Side-chain substitutions in a minibinder against a Burkholderia CdiI protein

The target was a CdiI immunity protein domain-containing protein from Burkholderia.

Target sequence: MSVVPTVSPDTNDYYDALHFSNLLWDETTAYDWTKYSDAIYRFTPEAFCYFLPGIMRVSIQDNQVALTVIESLMGSLDRSPVVEYWDDYFLQRWPKLTDVECDAVIEWLLWLNEHPLSPFSEDTILRACETLELVKKHRTE

Starting minibinder sequence: RRRRRLSREERAERRQERLRAGFDEIREVARENGITDPRAVLIALADLLALGDADEAIRALRRR

Predicted complex (target, then binder):
Amino acid sequence: MSVVPTVSPDTNDYYDALHFSNLLWDETTAYDWTKYSDAIYRFTPEAFCYFLPGIMRVSIQDNQVALTVIESLMGSLDRSPVVEYWDDYFLQRWPKLTDVECDAVIEWLLWLNEHPLSPFSEDTILRACETLELVKKHRTE
Amino acid sequence: RRRRRLSREERAERRQERLRAGFDEIREVARENGITDPRAVLIALADLLALGDADEAIRALRRR
């Protein structure tokens, strides 16, 4: 699996993403995601889907819900409900999840909403959930 | 020793220990069944979070 694109490596995001080239999804730690917090912006679509469960795992196993990478995921899910405005970066990644996998992410978001240390408002969580519902609806068309 | 009600913090800590333990069980079962795809474990993790125990998640992993 290619973790980073073959394009120019002239950004810190690219070098952050290279760190993950030698890691399995379940070997990643809260330290990895904190130190290399911009990696997610440079993952290939395949690597994004591969490491997404790793982020969710760390949030639960390390009880860490305020990680910068989680804020990045929430930001990526905070989109206009007019799907024609969704950019290519989003369209190459989130819609690759199946409907059941989208539902799994929604369950994780609801868990975040219930977490006493969560930095996210209920409105932020609900908007993210609605984006994933739209991903499912758009796919069935 | 005096019986006492668990504080909010103590209940949250025990919940997290159960989730951590359930996830460890899910990972072990996935490994035993040759499941290396993290997306299959994603669904199992969601079941753990929704149900509070690993039983349904483990059953689903074994059907693969």

All structures and outcomes described here were predicted by a structural model, and none was verified by measurement.

The first step checked R20E with P38V in silico, and the pair looked like a large downgrade from the starting design. Binder R20, in helix 1, had hydrogen-bonded to the backbone of target Q61, while binder P38, in helix 2, had rested against target W25, Y50 and P53. The variant could not be placed reliably on the target, so there were no new contacts to explain the loss or assign it to either substitution. Both were dropped.

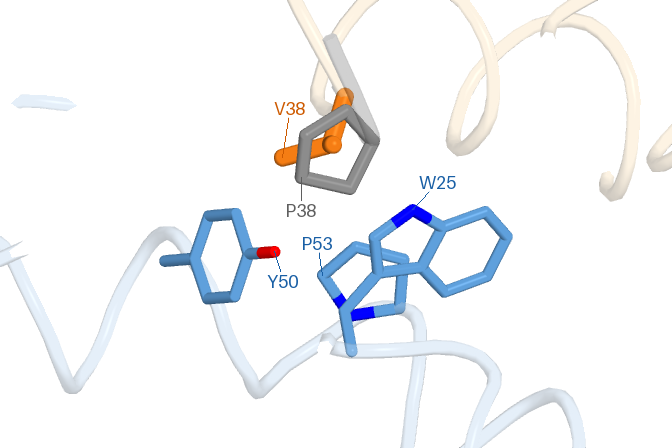
P38V beside target W25, Y50 and P53, with the old side chain in gray, the new one in orange and the target residues in blue. Each close-up shows one of several predicted models, with close polar atoms joined by dashes; the text counts only contacts that most of the models share.

The double mutant R27E, V41I was classed as strongly enhancing predicted affinity. In helix 1, binder R27 had formed a salt bridge with target D26 and a hydrogen bond with target Q61, but it sat close to the positive charge of target R57. Glutamate gave up those bonds and paired with R57, plausibly turning repulsion into attraction. In helix 2, isoleucine at 41 met target W25 as valine had. Binder R15 also gained a salt bridge to target E114. This step alone could not divide the credit, and the variant with both substitutions became the current lead.

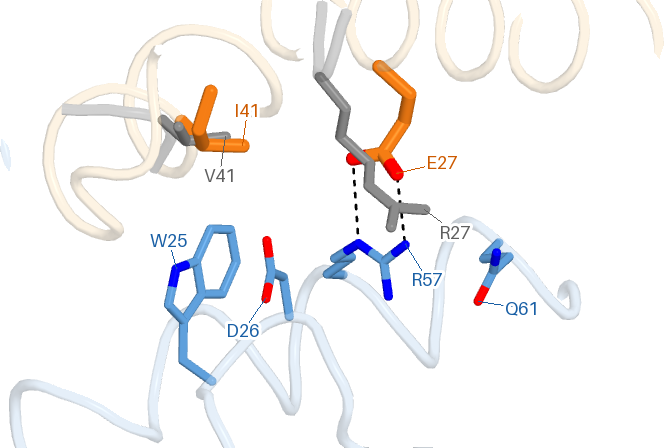
R27E and V41I with target W25, D26, R57 and Q61.

For F23L with L42M, the computed call was better than the current lead. In helix 1, binder F23 had lain against target R57, I60 and Q61, and the smaller leucine kept R57 and Q61. In helix 2, methionine at 42 retained target P53, M56 and E101 but no longer reached A104. The salt bridge from binder R15 also disappeared. A flexible methionine may fit this largely nonpolar patch more comfortably, though the contacts did not explain the gain. Both substitutions were carried forward.

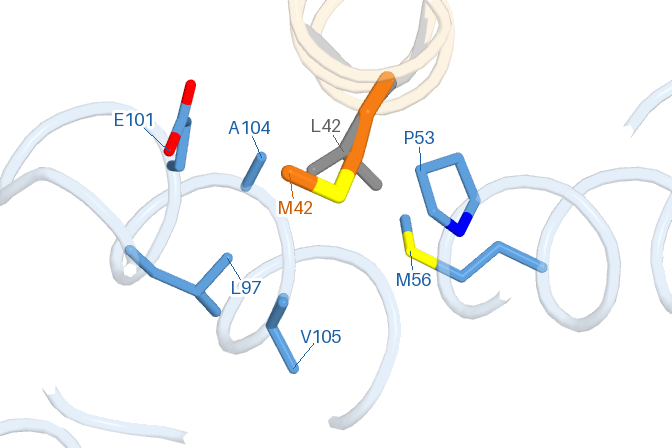
L42M among target P53, M56, L97, E101, A104 and V105.

What P38V and R39H did to this binder was lower its predicted affinity sharply. Valine at 38 stayed against target Y50 and P53 but lost W25. Its helix 2 neighbour R39 had made a salt bridge with target E101 and a hydrogen bond to the backbone of target K96. Histidine, shorter and mostly uncharged, lost both, instead touching target T98 and hydrogen-bonding to E101. Either substitution could have done the damage, and neither was kept.

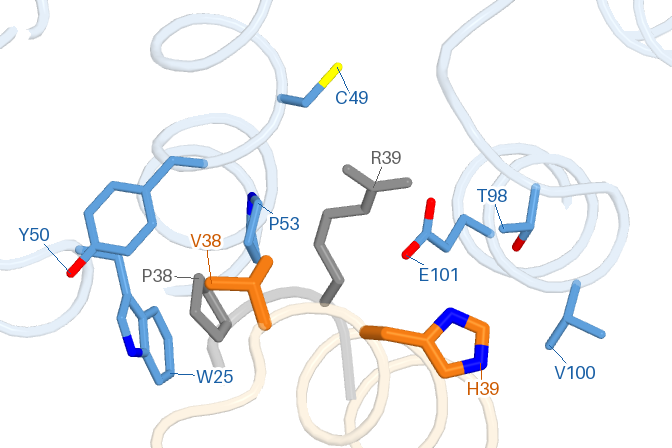
R39H and P38V with target W25, Y50, P53, T98 and E101.

The sequence containing P38E and I41V was predicted to bind about as tightly as the current lead. Glutamate at binder position 38 preserved the proline's contacts with target W25, Y50 and P53, and valine at 41 still reached W25. Proline therefore seemed replaceable when those contacts survived. The uneventful return to valine also suggested that R27E had supplied most of the gain in the second step. The current lead was retained.

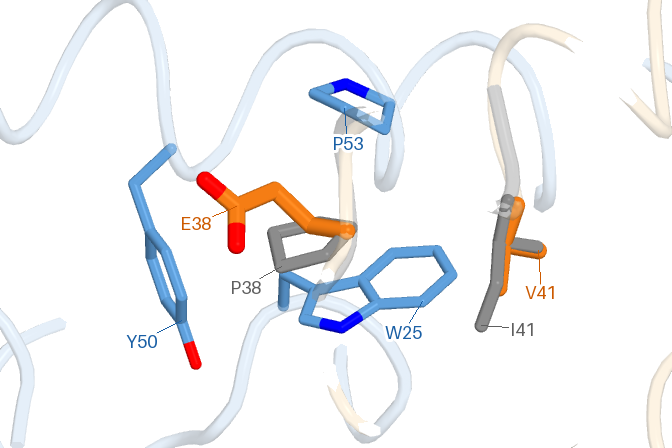
P38E and I41V next to target W25, Y50 and P53.

The modelled affinity of the R20E, L23Q variant probably stayed level with the current lead. Glutamate at binder position 20 lost the hydrogen bond to the backbone of target Q61 and only grazed the surface. Glutamine at 23, however, bonded to the backbones of target R57 and Q61 and leaned on I60. Either the R20 bond mattered little or the new bonds made up for it. Neither substitution was adopted.

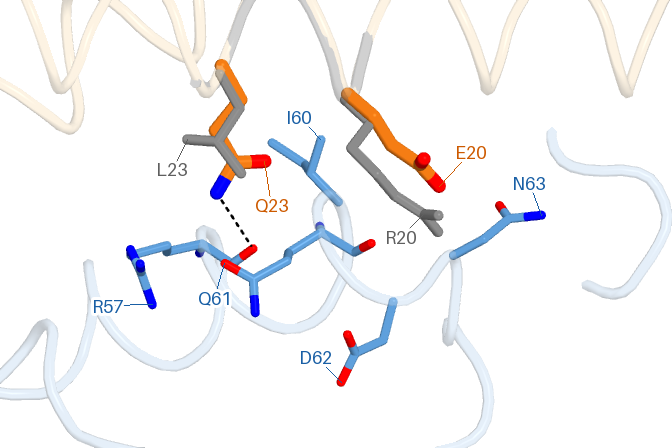
L23Q and R20E with target R57, I60, Q61, D62 and N63.

Checked in silico, P38E with R39T looked like a large downgrade. Threonine at binder position 39 hydrogen-bonded to target E101, but offered no positive charge and did not reach the backbone of target K96. Glutamate at 38 kept target Y50 and P53 and this time lost W25. Since P38E had been tolerated with R39 in place, removing the arginine was the likelier cause. The pair was discarded.

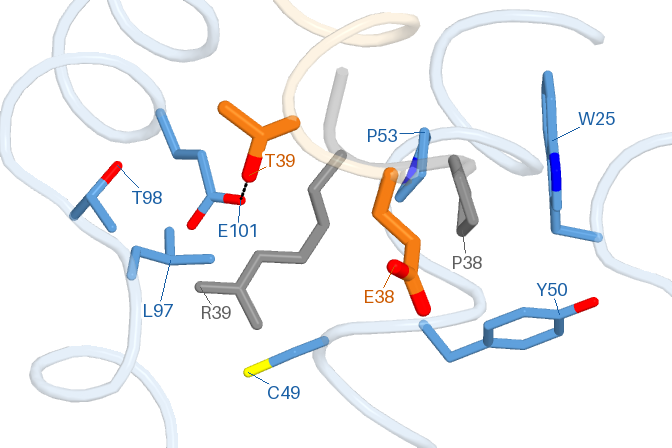
R39T and P38E with target W25, Y50, P53 and E101.

The mutant carrying R15K and A50L was classed as neutral for predicted affinity. Binder position 15, in helix 1, made no lasting contact with the target as either arginine or lysine. At position 50 in helix 2, leucine touched target E107 just as alanine had, so the extra nonpolar bulk found no new partner. The current lead stood.

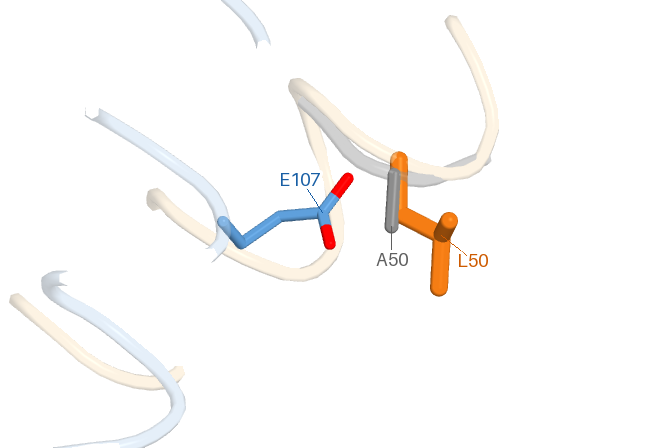
A50L beside target E107.

For R39G with I43V, the computed call was worse. Without a side chain, binder position 39 lost its salt bridge to target E101 and its hydrogen bond to the backbone of target K96. A turn along helix 2, valine at 43 held on to target V100 but let go of E101. Both substitutions thus withdrew contact from the same glutamate, and glycine may also have loosened the helix. Neither was carried forward.

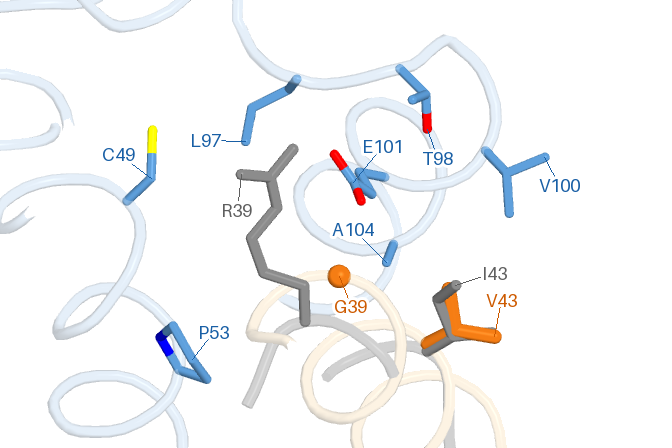
R39G and I43V near target L97, T98, V100 and E101.

The effect of R8A and E27K was to leave predicted affinity about unchanged. Binder R8, in helix 1, had only brushed target E114 and P116, so alanine had little to lose. More surprisingly, lysine at 27 gave up the salt bridge to target R57 and made no persistent contact in its place. That bridge was apparently dispensable, and R27E may have helped more by removing arginine than by adding glutamate. The current lead kept R8 and E27.

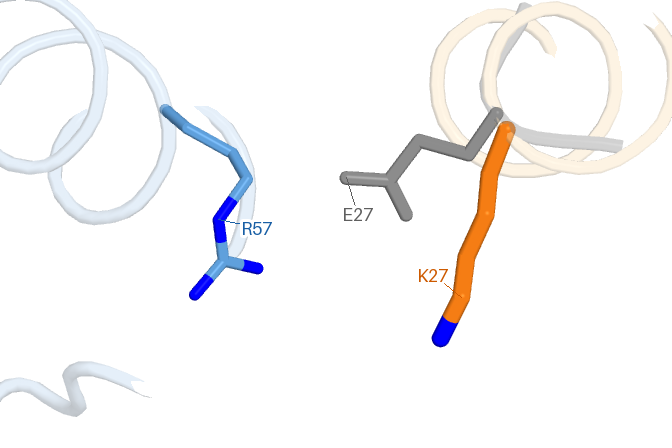
E27K beside target R57.

The sequence containing L23E and I43K bound with much the same tightness in the model. Glutamate at binder position 23 added a salt bridge to target R57, a hydrogen bond to Q61 and contact with I60. Lysine at 43 stayed against target V100 but lost contact with E101, despite their opposite charges. The new polar bonds may only have repaid the cost of taking a charged group out of water. Neither substitution was kept.

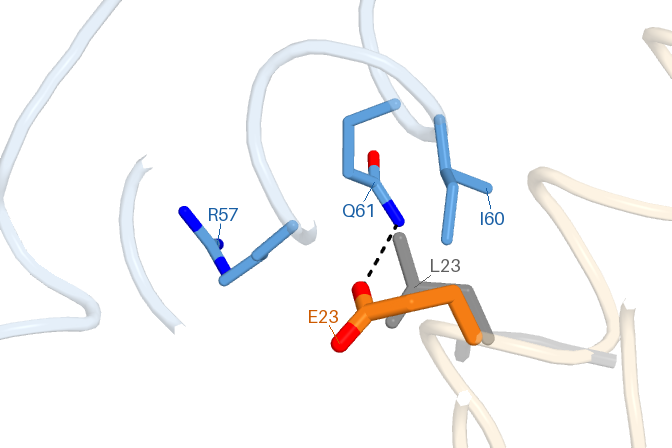
L23E with target R57, I60 and Q61.

The predicted affinity of the I41Q, L49R variant probably sank far below that of the current lead. Binder L49, in helix 2, had nestled against the hydrophobic group of target I60, W108 and W111. Arginine left I60 and W108, lying along target L110 and W111 and forming salt bridges with E107 and E114. Glutamine at 41 still met target W25, but with a polar side chain. A poor match between polar residues and nonpolar surface, at either site or both, seemed to outweigh the new bridges. The pair was rejected.

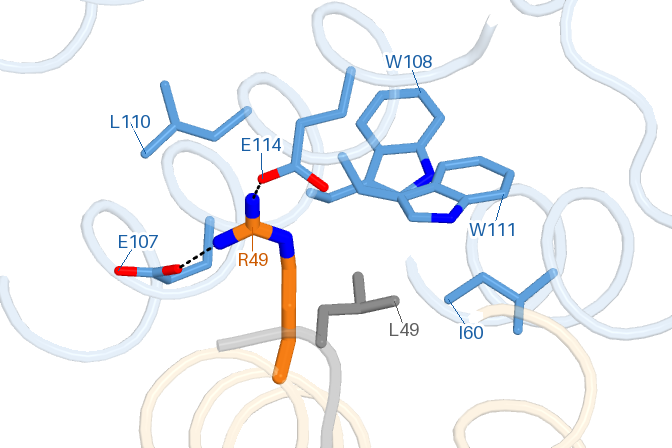
L49R among target I60, E107, W108, L110, W111 and E114.

An in silico check of A46G with L49A looked like a wash. In helix 2, glycine at 46 kept only faint contact with target A104 and E107, and alanine at 49 retained target W111 while losing I60 and W108. Lost leucine contacts alone were therefore unlikely to explain the previous step, which pointed instead to arginine's charge or bulk, or to glutamine at 41. The current lead was unchanged.

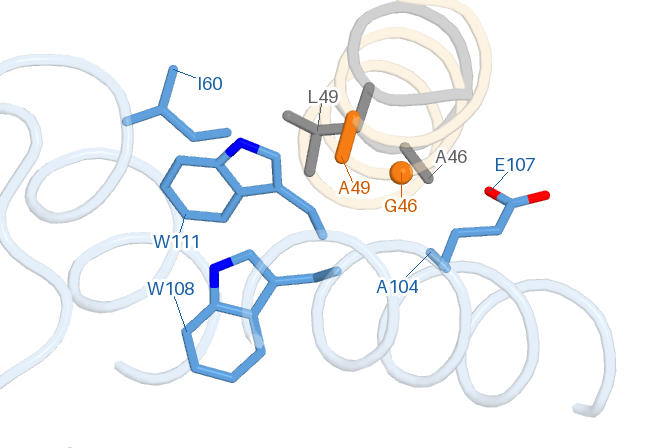
L49A and A46G with target I60, A104, E107, W108 and W111.

The mutant E27R, M42L, which restored two starting residues, was classed as strongly reducing predicted affinity. Binder R27 regained its bonds to target D26 and Q61, along with its closeness to the like-charged R57. Leucine at 42 kept the methionine's partners and added target A104 and V105, so more contact did not mean a better design. Repulsion from target R57 was a plausible cause, since the tolerated lysine at 27 had not settled near it, but the leucine may have contributed. Both reversions were dropped.

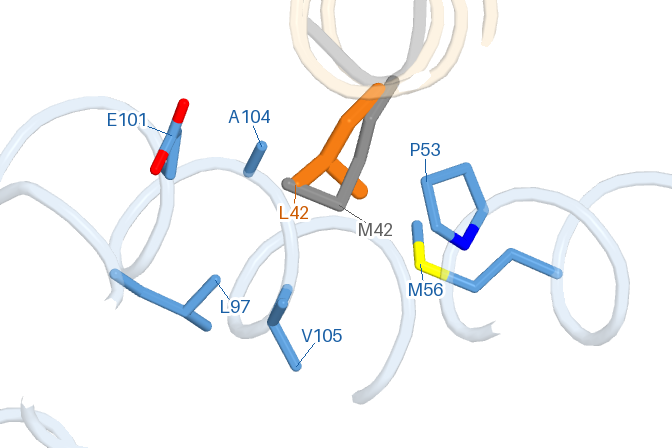
M42L among target P53, M56, L97, E101, A104 and V105.

For R8F with L23D, the computed call was no real difference. Phenylalanine at binder position 8 settled against target P116. Aspartate at 23 formed a salt bridge with target R57 and a hydrogen bond with Q61, much as glutamate had. Again, polar bonds from this position brought no evident advantage over leucine, and the current lead stayed in place.

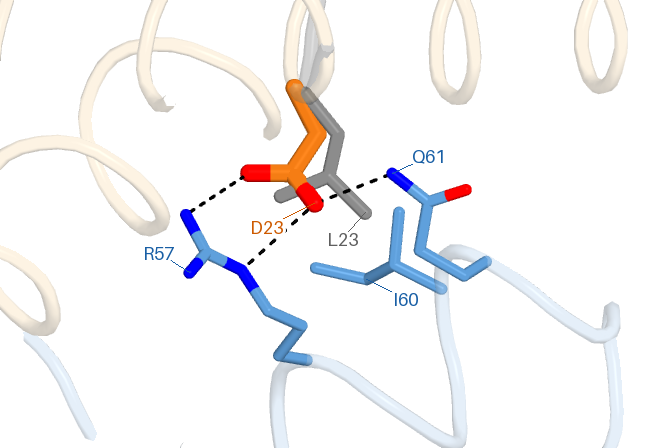
L23D with target R57, I60 and Q61.

What E27R and R39E did together was lower predicted affinity. Binder R27 once more bonded to target D26 and Q61 while sitting near R57. Glutamate at 39 hydrogen-bonded to target T98 and kept a backbone hydrogen bond with E101, but lost the salt bridge and the bond to target K96. Next door, binder P38 came away from target W25 and P53. Each substitution put a charge near one of the same sign, so both may have hurt, and neither was kept.

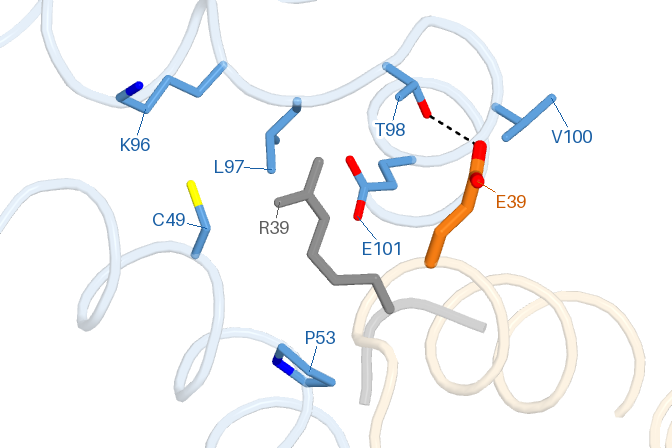
R39E with target P53, K96, T98, V100 and E101.

The best design overall came from the third step and carried F23L, R27E, V41I and L42M. It was predicted to bind far better than the starting design, through a confidently modelled interface.

Final sequence: RRRRRLSREERAERRQERLRAGLDEIEEVARENGITDPRAIMIALADLLALGDADEAIRALRRR

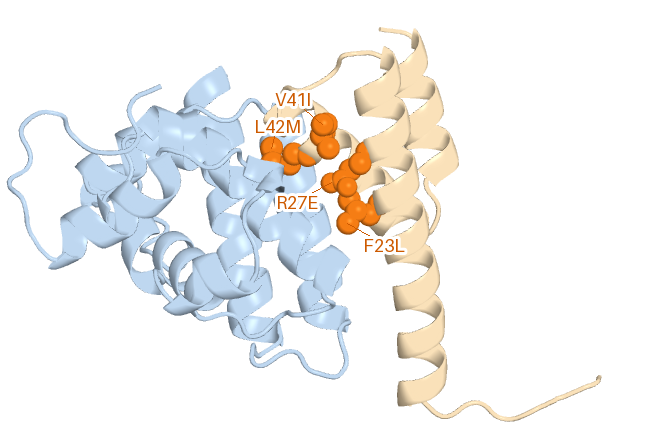
The whole final complex, with the target in pale blue, the binder in pale orange and the side chains that differ from the start as orange spheres.

The predictions favored a binder whose helix 2 laid mostly nonpolar side chains across the target: P38 and isoleucine or valine at 41 against target W25, M42 against target P53 and M56, and L45 and L49 against target I60, with L49 also reaching W108 and W111. They consistently favored arginine at 39, linking target E101 and the K96 backbone. Every variant that replaced it fared worse, although each carried a second substitution. On helix 1, they favored glutamate at 27 facing target R57, with lysine tolerated, and accepted leucine, glutamine, glutamate or aspartate at 23.

The predictions argued most clearly against losing R39 or placing arginine at 27. Valine at 38, glutamine at 41 and arginine at 49 appeared only in much poorer variants and were also best avoided, though none was tested alone. Variants with added bulk at binder positions 8 and 50, or extra polar bonds from 23, showed no predicted gain.